Q: The target is the C1q domain of human Otolin-1: ARVPRSAFSAGLSKPFPPPNIPIKFEKILYNDQGNYSPVTGKFNCSIPGTYVFSYHITVRGRPARISLVAQNKKQFKSRETLYGQEIDQASLLVILKLSAGDQVWLEVSKDWNGVYVSAEDDSIFTGFLLYPEETS

The starting design is a 90-residue minibinder: MKIEVLNAVVEGDSVVVQFEDKDTDEYYVVKLIIENAALMEKLRELGKDENEFEKMLKRVKEILEKYEDKIKKEAVYDESRGYYIITVEE

Co-folded model of the target and the binder:
């Protein structure tokens, strides 16, 4: 019997993504089941169940206020508040119960938009199925 | 073009800038290669200090306004980094 799988890790390839729309992580590190779309910036749930999502985002210039959006609602928000040219990181790890067809993505706010990437510093969005919903 | 600078980051002798054209609601990222050493040093100093950061953004806005025509005509797009590149000589 197959073990259900759904996982992705994707990195940012371009600095300063546009605010208030899904951030597109175009550098695919893992996406074997194809549930993450670098074109839309969205993870699409195909297997209902309990998922882990995390991000680790390089922050430069202004702080970054990052929202994890699920089921068309801003479910979780985090903010790094350090200004300047020093490099910092904003991160979040959350567990979500998802139904088939649910979408998850990240956005950055316009006013606190410090989402960055360079050759030396990655920004990564990751998600994976922890365990599937039980079937009868 | 009505420029609002959203962020700027010093990298070496360059500044990577995100701005919005308020006339079109379009967002742009440009790398400004700063050849004037005094200007670059000033931007570096402003960028190091949390209390001076908004002054850095104001100075960057002034550069973008001065170089608007050059950006439109001469900026080279770097597809791999997703930004335009232009040299600021003055």
């Amino acid at each position: 019997a197959r073990v259900p799988r759904s996982a992705f890790s994707a990195g940012l390839s371009k600095p300063f993504p546009p605010p208030n729309i899904p951030i597109k992580f175009e550098k695919i590190l893992y996406n074997d089941q194809g549930n993450y779309s670098p074109v839309t910036g969205k993870f699409n749930c195909s297997i209902p169940g309990t998922y882990v999502f995390s991000y680790h985002i390089t922050v430069r210039g202004r702080p970054a206020r990052i929202s994890l959006v699920a089921q068309n609602k801003k479910q979780f928000k985090s903010r790094e508040t350090l200004y300047g040219q020093e490099i910092d990181q904003a991160s979040l790890l959350v567990i979500l119960k998802l139904s088939a067809g649910d979408q998850v993505w990240l956005e950055v706010s316009k006013d606190w938009n410090g989402v960055y990437v360079s050759a030396e510093d990655d920004s990564i969005f990751t998600g994976f199925l922890l365990y599937p919903e039980e079937t009868s | 073009m009505k420029i609002e600078v959203l962020n700027a980051v010093v990298e070496g002798d360059s500044v990577v800038v995100q701005f919005e054209d308020k006339d079109t609601d379009e967002y742009y990222v440009v790398k400004l290669i700063i050849e004037n050493a005094a200007l670059m040093e000033k931007l570096r100093e402003l960028g190091k200090d949390e209390n001076e950061f908004e002054k850095m953004l104001k100075r960057v806005k002034e550069i973008l306004e001065k170089y608007e025509d050059k950006i439109k005509k001469e900026a080279v797009y770097d597809e791999s980094r997703g930004y335009y590149i232009i040299t600021v000589e003055e």

How does it sit?

A: Its sheet faces the target's loops. Binder Asn7, Val9, Val16, Gln18 and Val29 surround target Phe16, while the first strand hydrogen-bonds to target Arg60, Arg62 and Gln85. Binder glutamates pair with target Arg60, Arg62 and Lys110, and the second helix rests Phe53 against target Gly61, Arg62 and Tyr83. All structures and binding effects here are computed, and would need confirming by experiment.

Q: What does E50I do in the second helix?

A: It is predicted to be deleterious. Both side chains lie against target Tyr83, so the contacts don't explain the loss. The starting design remains the running best.

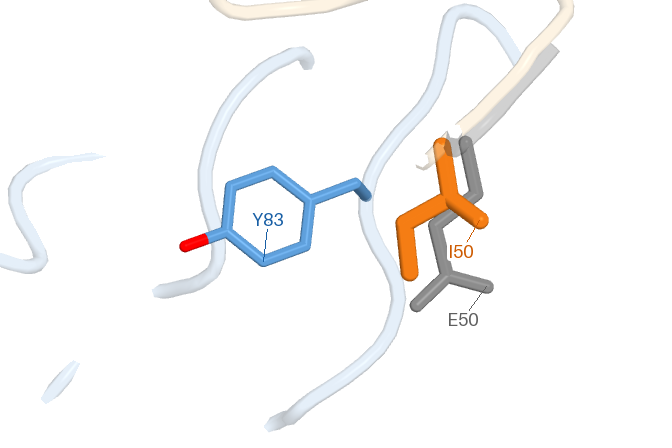
E50I beside target Tyr83, with the old side chain gray, the new one orange and the target blue. These views use one predicted model apiece and draw its polar contacts as dashes; a bond that most other predictions lack is treated as absent in the text.

Q: And V16I, in the second strand?

A: The prediction is neutral, so it is not kept. Isoleucine meets target Phe16 as valine does, suggesting room for an extra carbon. Elsewhere, the binder adds contacts with target Pro18, Pro19 and Tyr83 but loses a hydrogen bond to target Tyr116.

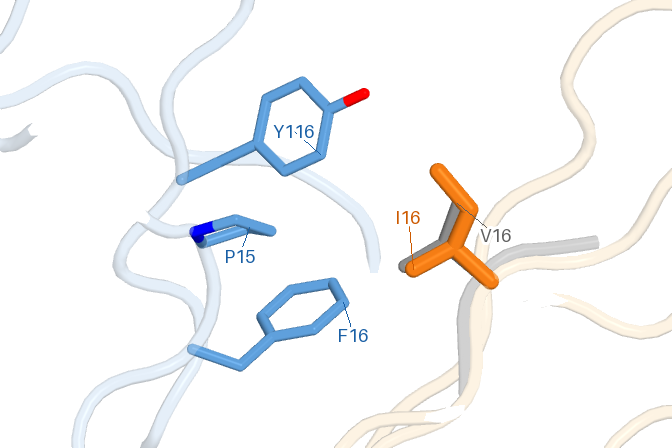
V16I with target Pro15, Phe16 and Tyr116.

Q: What about N7T+V10Q+G47N?

A: This mutant is also predicted to be neutral and is set aside. In the binder's first strand, Thr7 still touches target Phe16 but lacks asparagine's hydrogen bonds to the backbone of target Arg60 and Arg62, while Gln10 preserves valine's contacts. Binder loop residue Asn47 hydrogen-bonds to and rests against target Gln85, replacing glycine's backbone bond. Gains and losses may cancel.

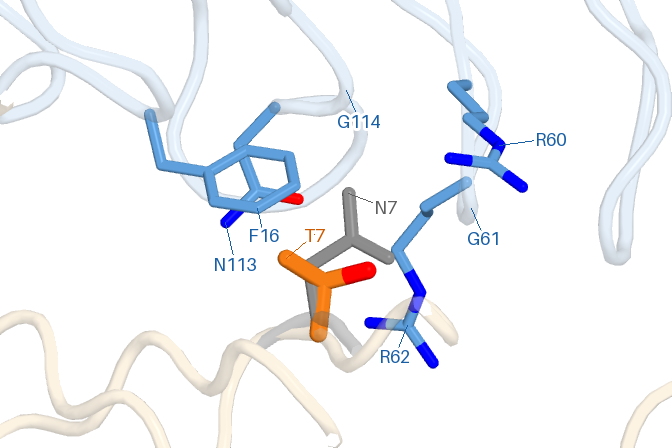
N7T among target Phe16, Arg60, Gly61, Arg62 and Asn113.

Q: How does V16I+L46M+M56K fare?

A: It is predicted to be slightly beneficial and becomes the running best. Binder Ile16 stays against target Phe16, and loop position 46 has no lasting contact either way. In the second helix, Lys56 donates a hydrogen bond to target Gln85, which methionine only grazes. That could help, but neither M56K nor L46M is tested alone.

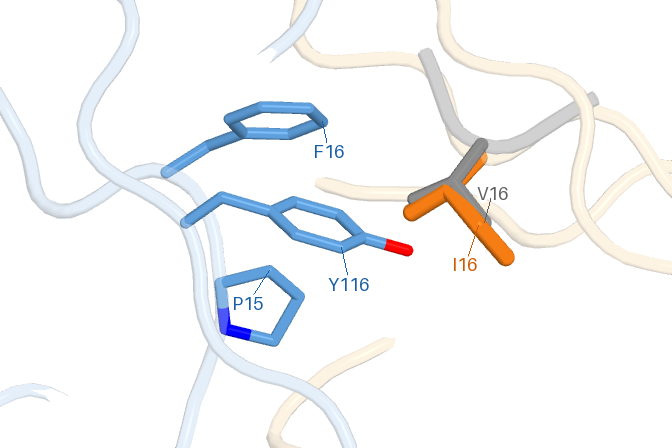
V16I near target Pro15, Phe16 and Tyr116.

Q: What happens with S80M, in a loop?

A: A neutral effect is predicted, and serine stays. Either residue merely brushes the target near Ser13, so methionine's hydrophobic side chain probably finds little to cover.

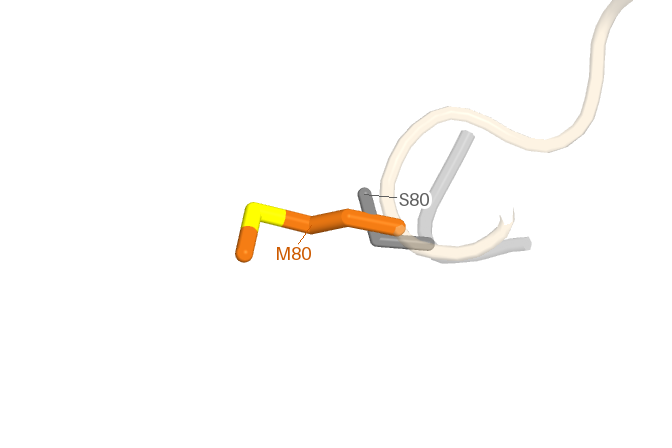
S80M, with no target residue close enough to draw.

Q: And K58E, in the second helix?

A: This mutation is predicted to be beneficial and is carried forward. Neither residue keeps contact with the target, although binder Asn7 now touches target Arg62 and hydrogen-bonds to target Asn113, and binder Val10 regains its backbone bond to target Arg60. A more negative binder may suit this arginine- and lysine-bearing site, but that is an inference.

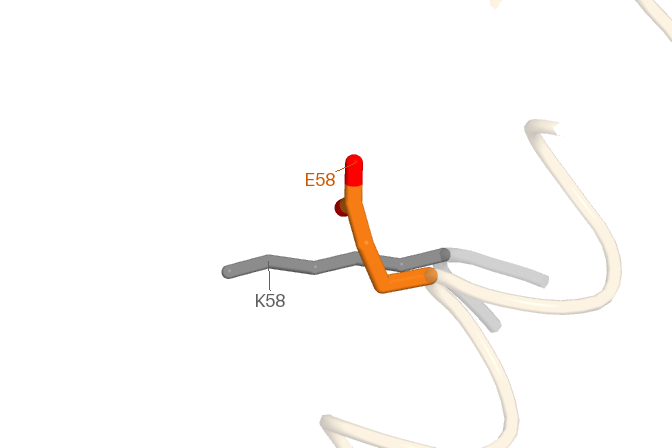
K58E, with no target residue near enough to show.

Q: What does the loop mutation R81Y do?

A: It is predicted to be deleterious, so arginine stays. Binder Arg81 hydrogen-bonds to the backbone of target Val117, whereas tyrosine only skims target Lys14. Binder Asn7 also loses its bonds to the target backbone. Arginine's long, flexible hydrogen-bond donor may steady this edge of the interface.

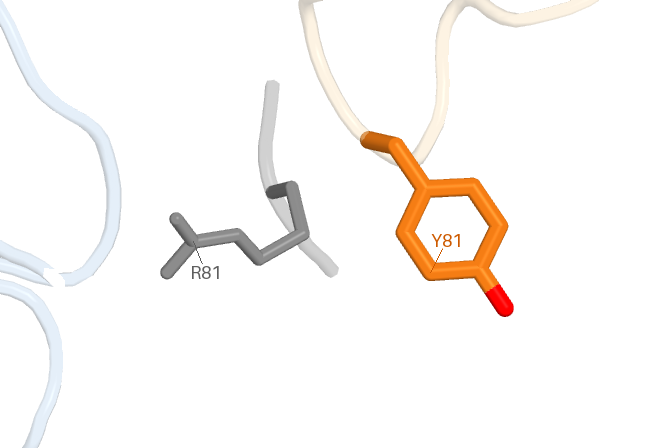
R81Y, with the old binder overlaid on the new pose and no target residue close enough to draw.

Q: What about E20I+K56L+R81Y?

A: The combination is predicted to be strongly deleterious and is dropped. Binder Glu20 loses its salt bridge to target Lys110, Lys56 its hydrogen bond to target Gln85, and Arg81 its bond to target Val117. Binder Glu4 and Leu6 also let go of Lys110. Isoleucine and leucine side chains cannot replace polar bonds, though their separate costs are unknown.

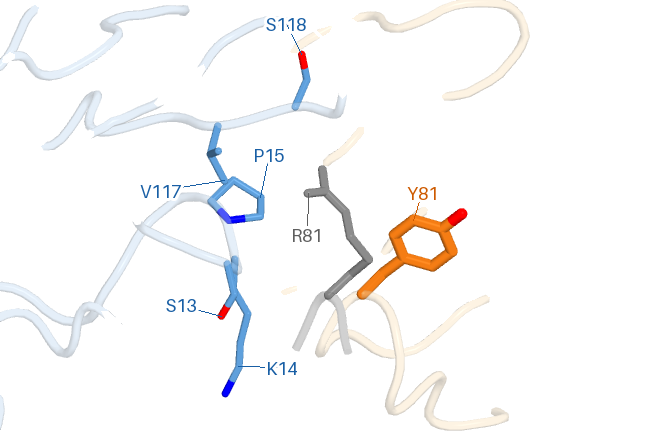
R81Y with target Ser13, Lys14, Pro15, Val117 and Ser118.

Q: And V9S+I16N+Y84W?

A: This mutant is predicted to be strongly deleterious too, and cannot be placed reliably on the target. In the running best, which stands, Val9 and Ile16 cover target Phe16 and Tyr116, while fifth-strand Tyr84 makes no lasting contact. Polar replacements probably suit that aromatic patch poorly, but the tryptophan could also contribute.

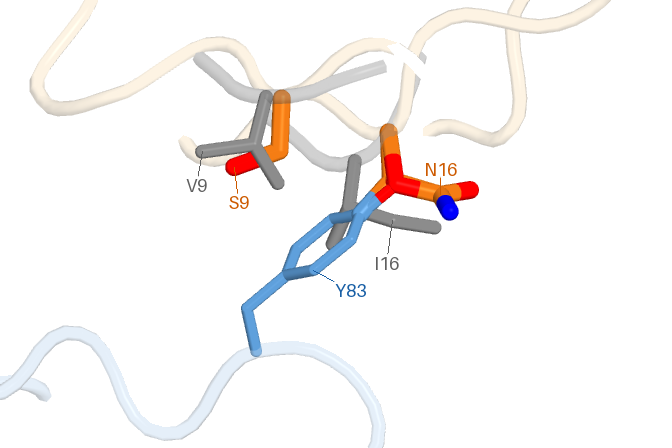
V9S+I16N, with the old binder overlaid on the new pose and target Tyr83 drawn.

Q: How does K72L, in the second helix, turn out?

A: A slightly beneficial effect is predicted, and it joins the running best. Neither residue engages the target steadily. Binder Asn7 gains contact with target Gly61, while binder Val10 and Lys56 lose hydrogen bonds to target Gln85, so the contacts offer no clear explanation.

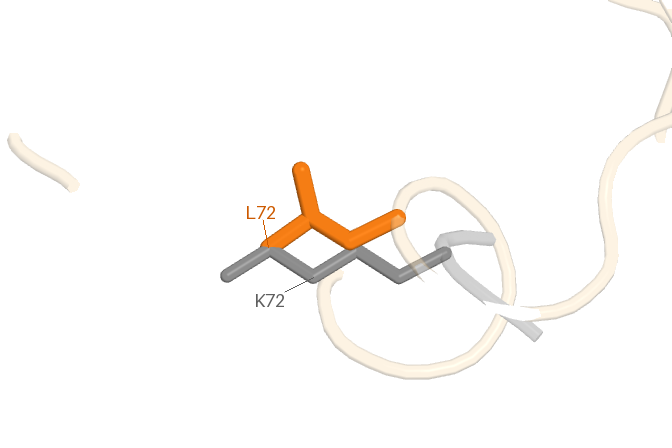
K72L, with no target residue within drawing range.

Q: What about S80R?

A: It is predicted to be neutral and is not adopted. Like serine, arginine only grazes target Ser13 and Lys14. Together with S80M, this suggests a tolerant position at the rim.

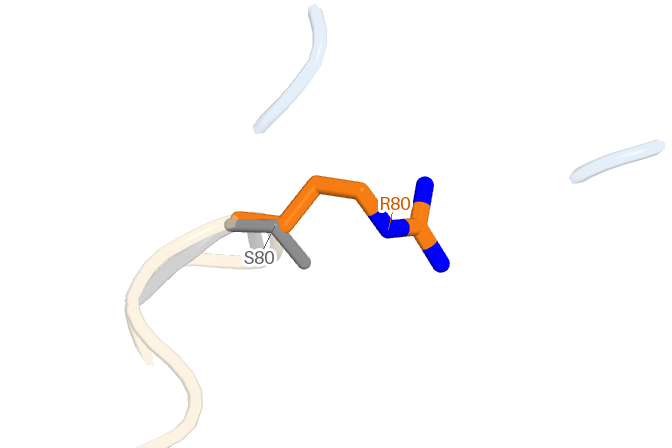
S80R, with no target residue near enough to appear.

Q: And Q18N, in the second strand?

A: The prediction is strongly deleterious, with no dependable placement on the target, so glutamine stays. Binder Gln18 lies against target Phe16 and hydrogen-bonds to target Asn113 and the backbone of Phe16 and Pro17. Asparagine has the same amide on a chain one carbon shorter, and probably cannot reach those partners.

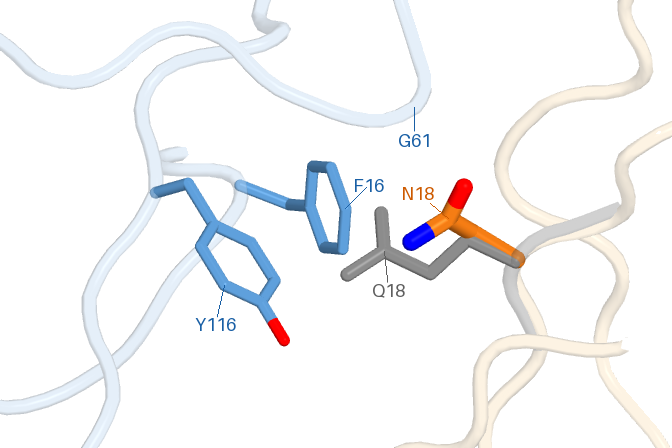
Q18N, with the old binder overlaid on the new pose and target Phe16, Gly61 and Tyr116 drawn.

Q: What does L6Y+E50Y+G82Q do?

A: It is predicted to be strongly deleterious and is discarded. Binder Tyr6 keeps leucine's contacts and adds a hydrogen bond to target Lys110, but binder Glu4 loses its salt bridge there. Binder Tyr50 still meets target Tyr83, and fifth-strand Gln82, like glycine, hardly reaches target Lys14. Binder Asn7 and Ile16 lose contacts with target Asn113 and Tyr116, respectively. Added bulk may shift the fit, but no single mutation can be blamed.

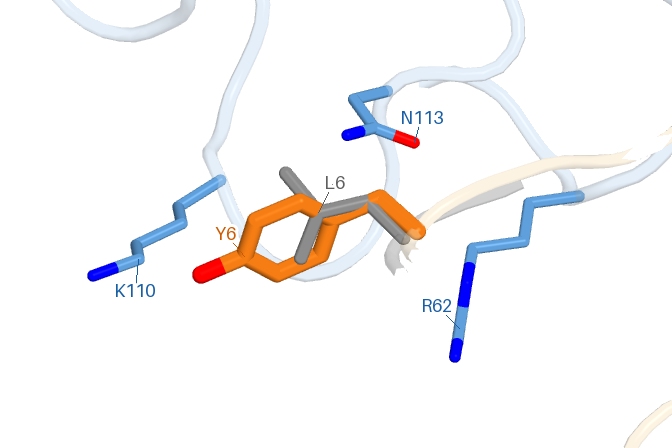
L6Y with target Arg62, Lys110 and Asn113.

Q: And G47D+R81Y+I86V?

A: Again the predicted effect is strongly deleterious, leaving the running best unchanged. Binder Arg81's bonds to the backbone of target Ser13 and Val117 disappear, as do binder Asn7's to target Arg62 and Asn113. Binder position 47 remains a glancing contact, and fifth-strand position 86 has no lasting one. R81Y probably contributes, given its effect alone.

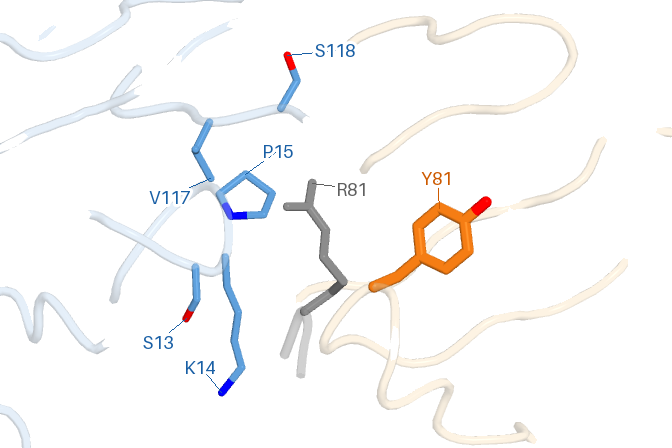
R81Y beside target Ser13, Lys14, Pro15, Val117 and Ser118.

Q: What about V29M, in the third strand?

A: It is predicted to be strongly deleterious, so valine stays. Methionine keeps contact with target Phe16 and reaches target Pro15, but binder Asn7 loses contacts with target Arg60 and Gly61, and binder Ile16 leaves target Tyr116. The longer side chain may crowd the cluster around Phe16.

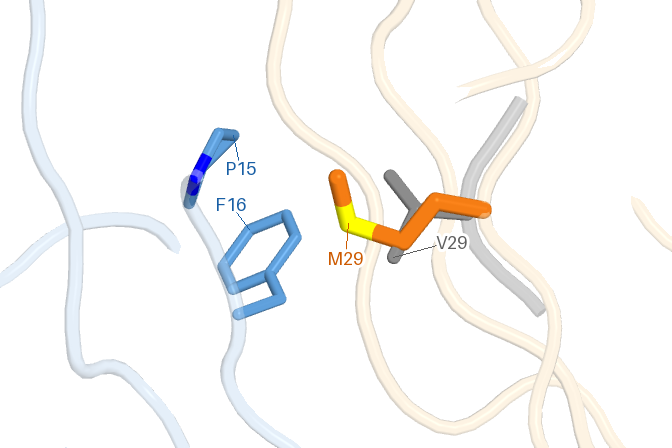
V29M with target Pro15 and Phe16.

Q: Which design is best overall?

A: It is V16I+L46M+M56K+K58E+K72L. Together these mutations are predicted to be strongly beneficial relative to the start, with a confidently modelled interface.

Its sequence is: MKIEVLNAVVEGDSVIVQFEDKDTDEYYVVKLIIENAALMEKLREMGKDENEFEKKLERVKEILEKYEDKILKEAVYDESRGYYIITVEE

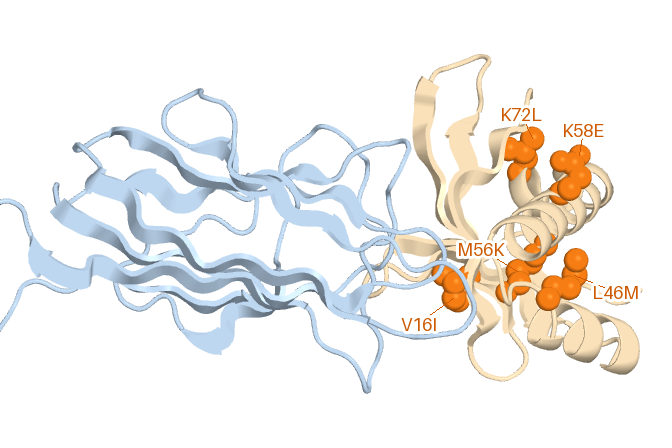
The final complex, with the target pale blue, the binder pale orange and side chains that differ from the start as orange spheres.

Q: What does this target want from a binder?

A: The predictions favor a snug hydrophobic cradle for target Phe16, made of binder Val9, Val29 and valine or isoleucine at 16, with Gln18 reaching the target backbone. Around it, they favor binder Glu4 and Glu20 facing target Lys110, Phe53 and Glu54 by target Arg62, and Arg81 bonding to the backbone near target Val117. Binder Asn7 adds hydrogen bonds, though one neutral combination replaces it. Away from the interface, Glu58 is favored and Leu72 slightly so, while position 80 tolerates both replacements tried. The predictions argue against shortening Gln18, lengthening Val29, or putting isoleucine at 50 or tyrosine at 81. Less certainly, since the evidence comes from combinations, they also disfavor making the cradle polar or removing the salt bridges to target Lys110.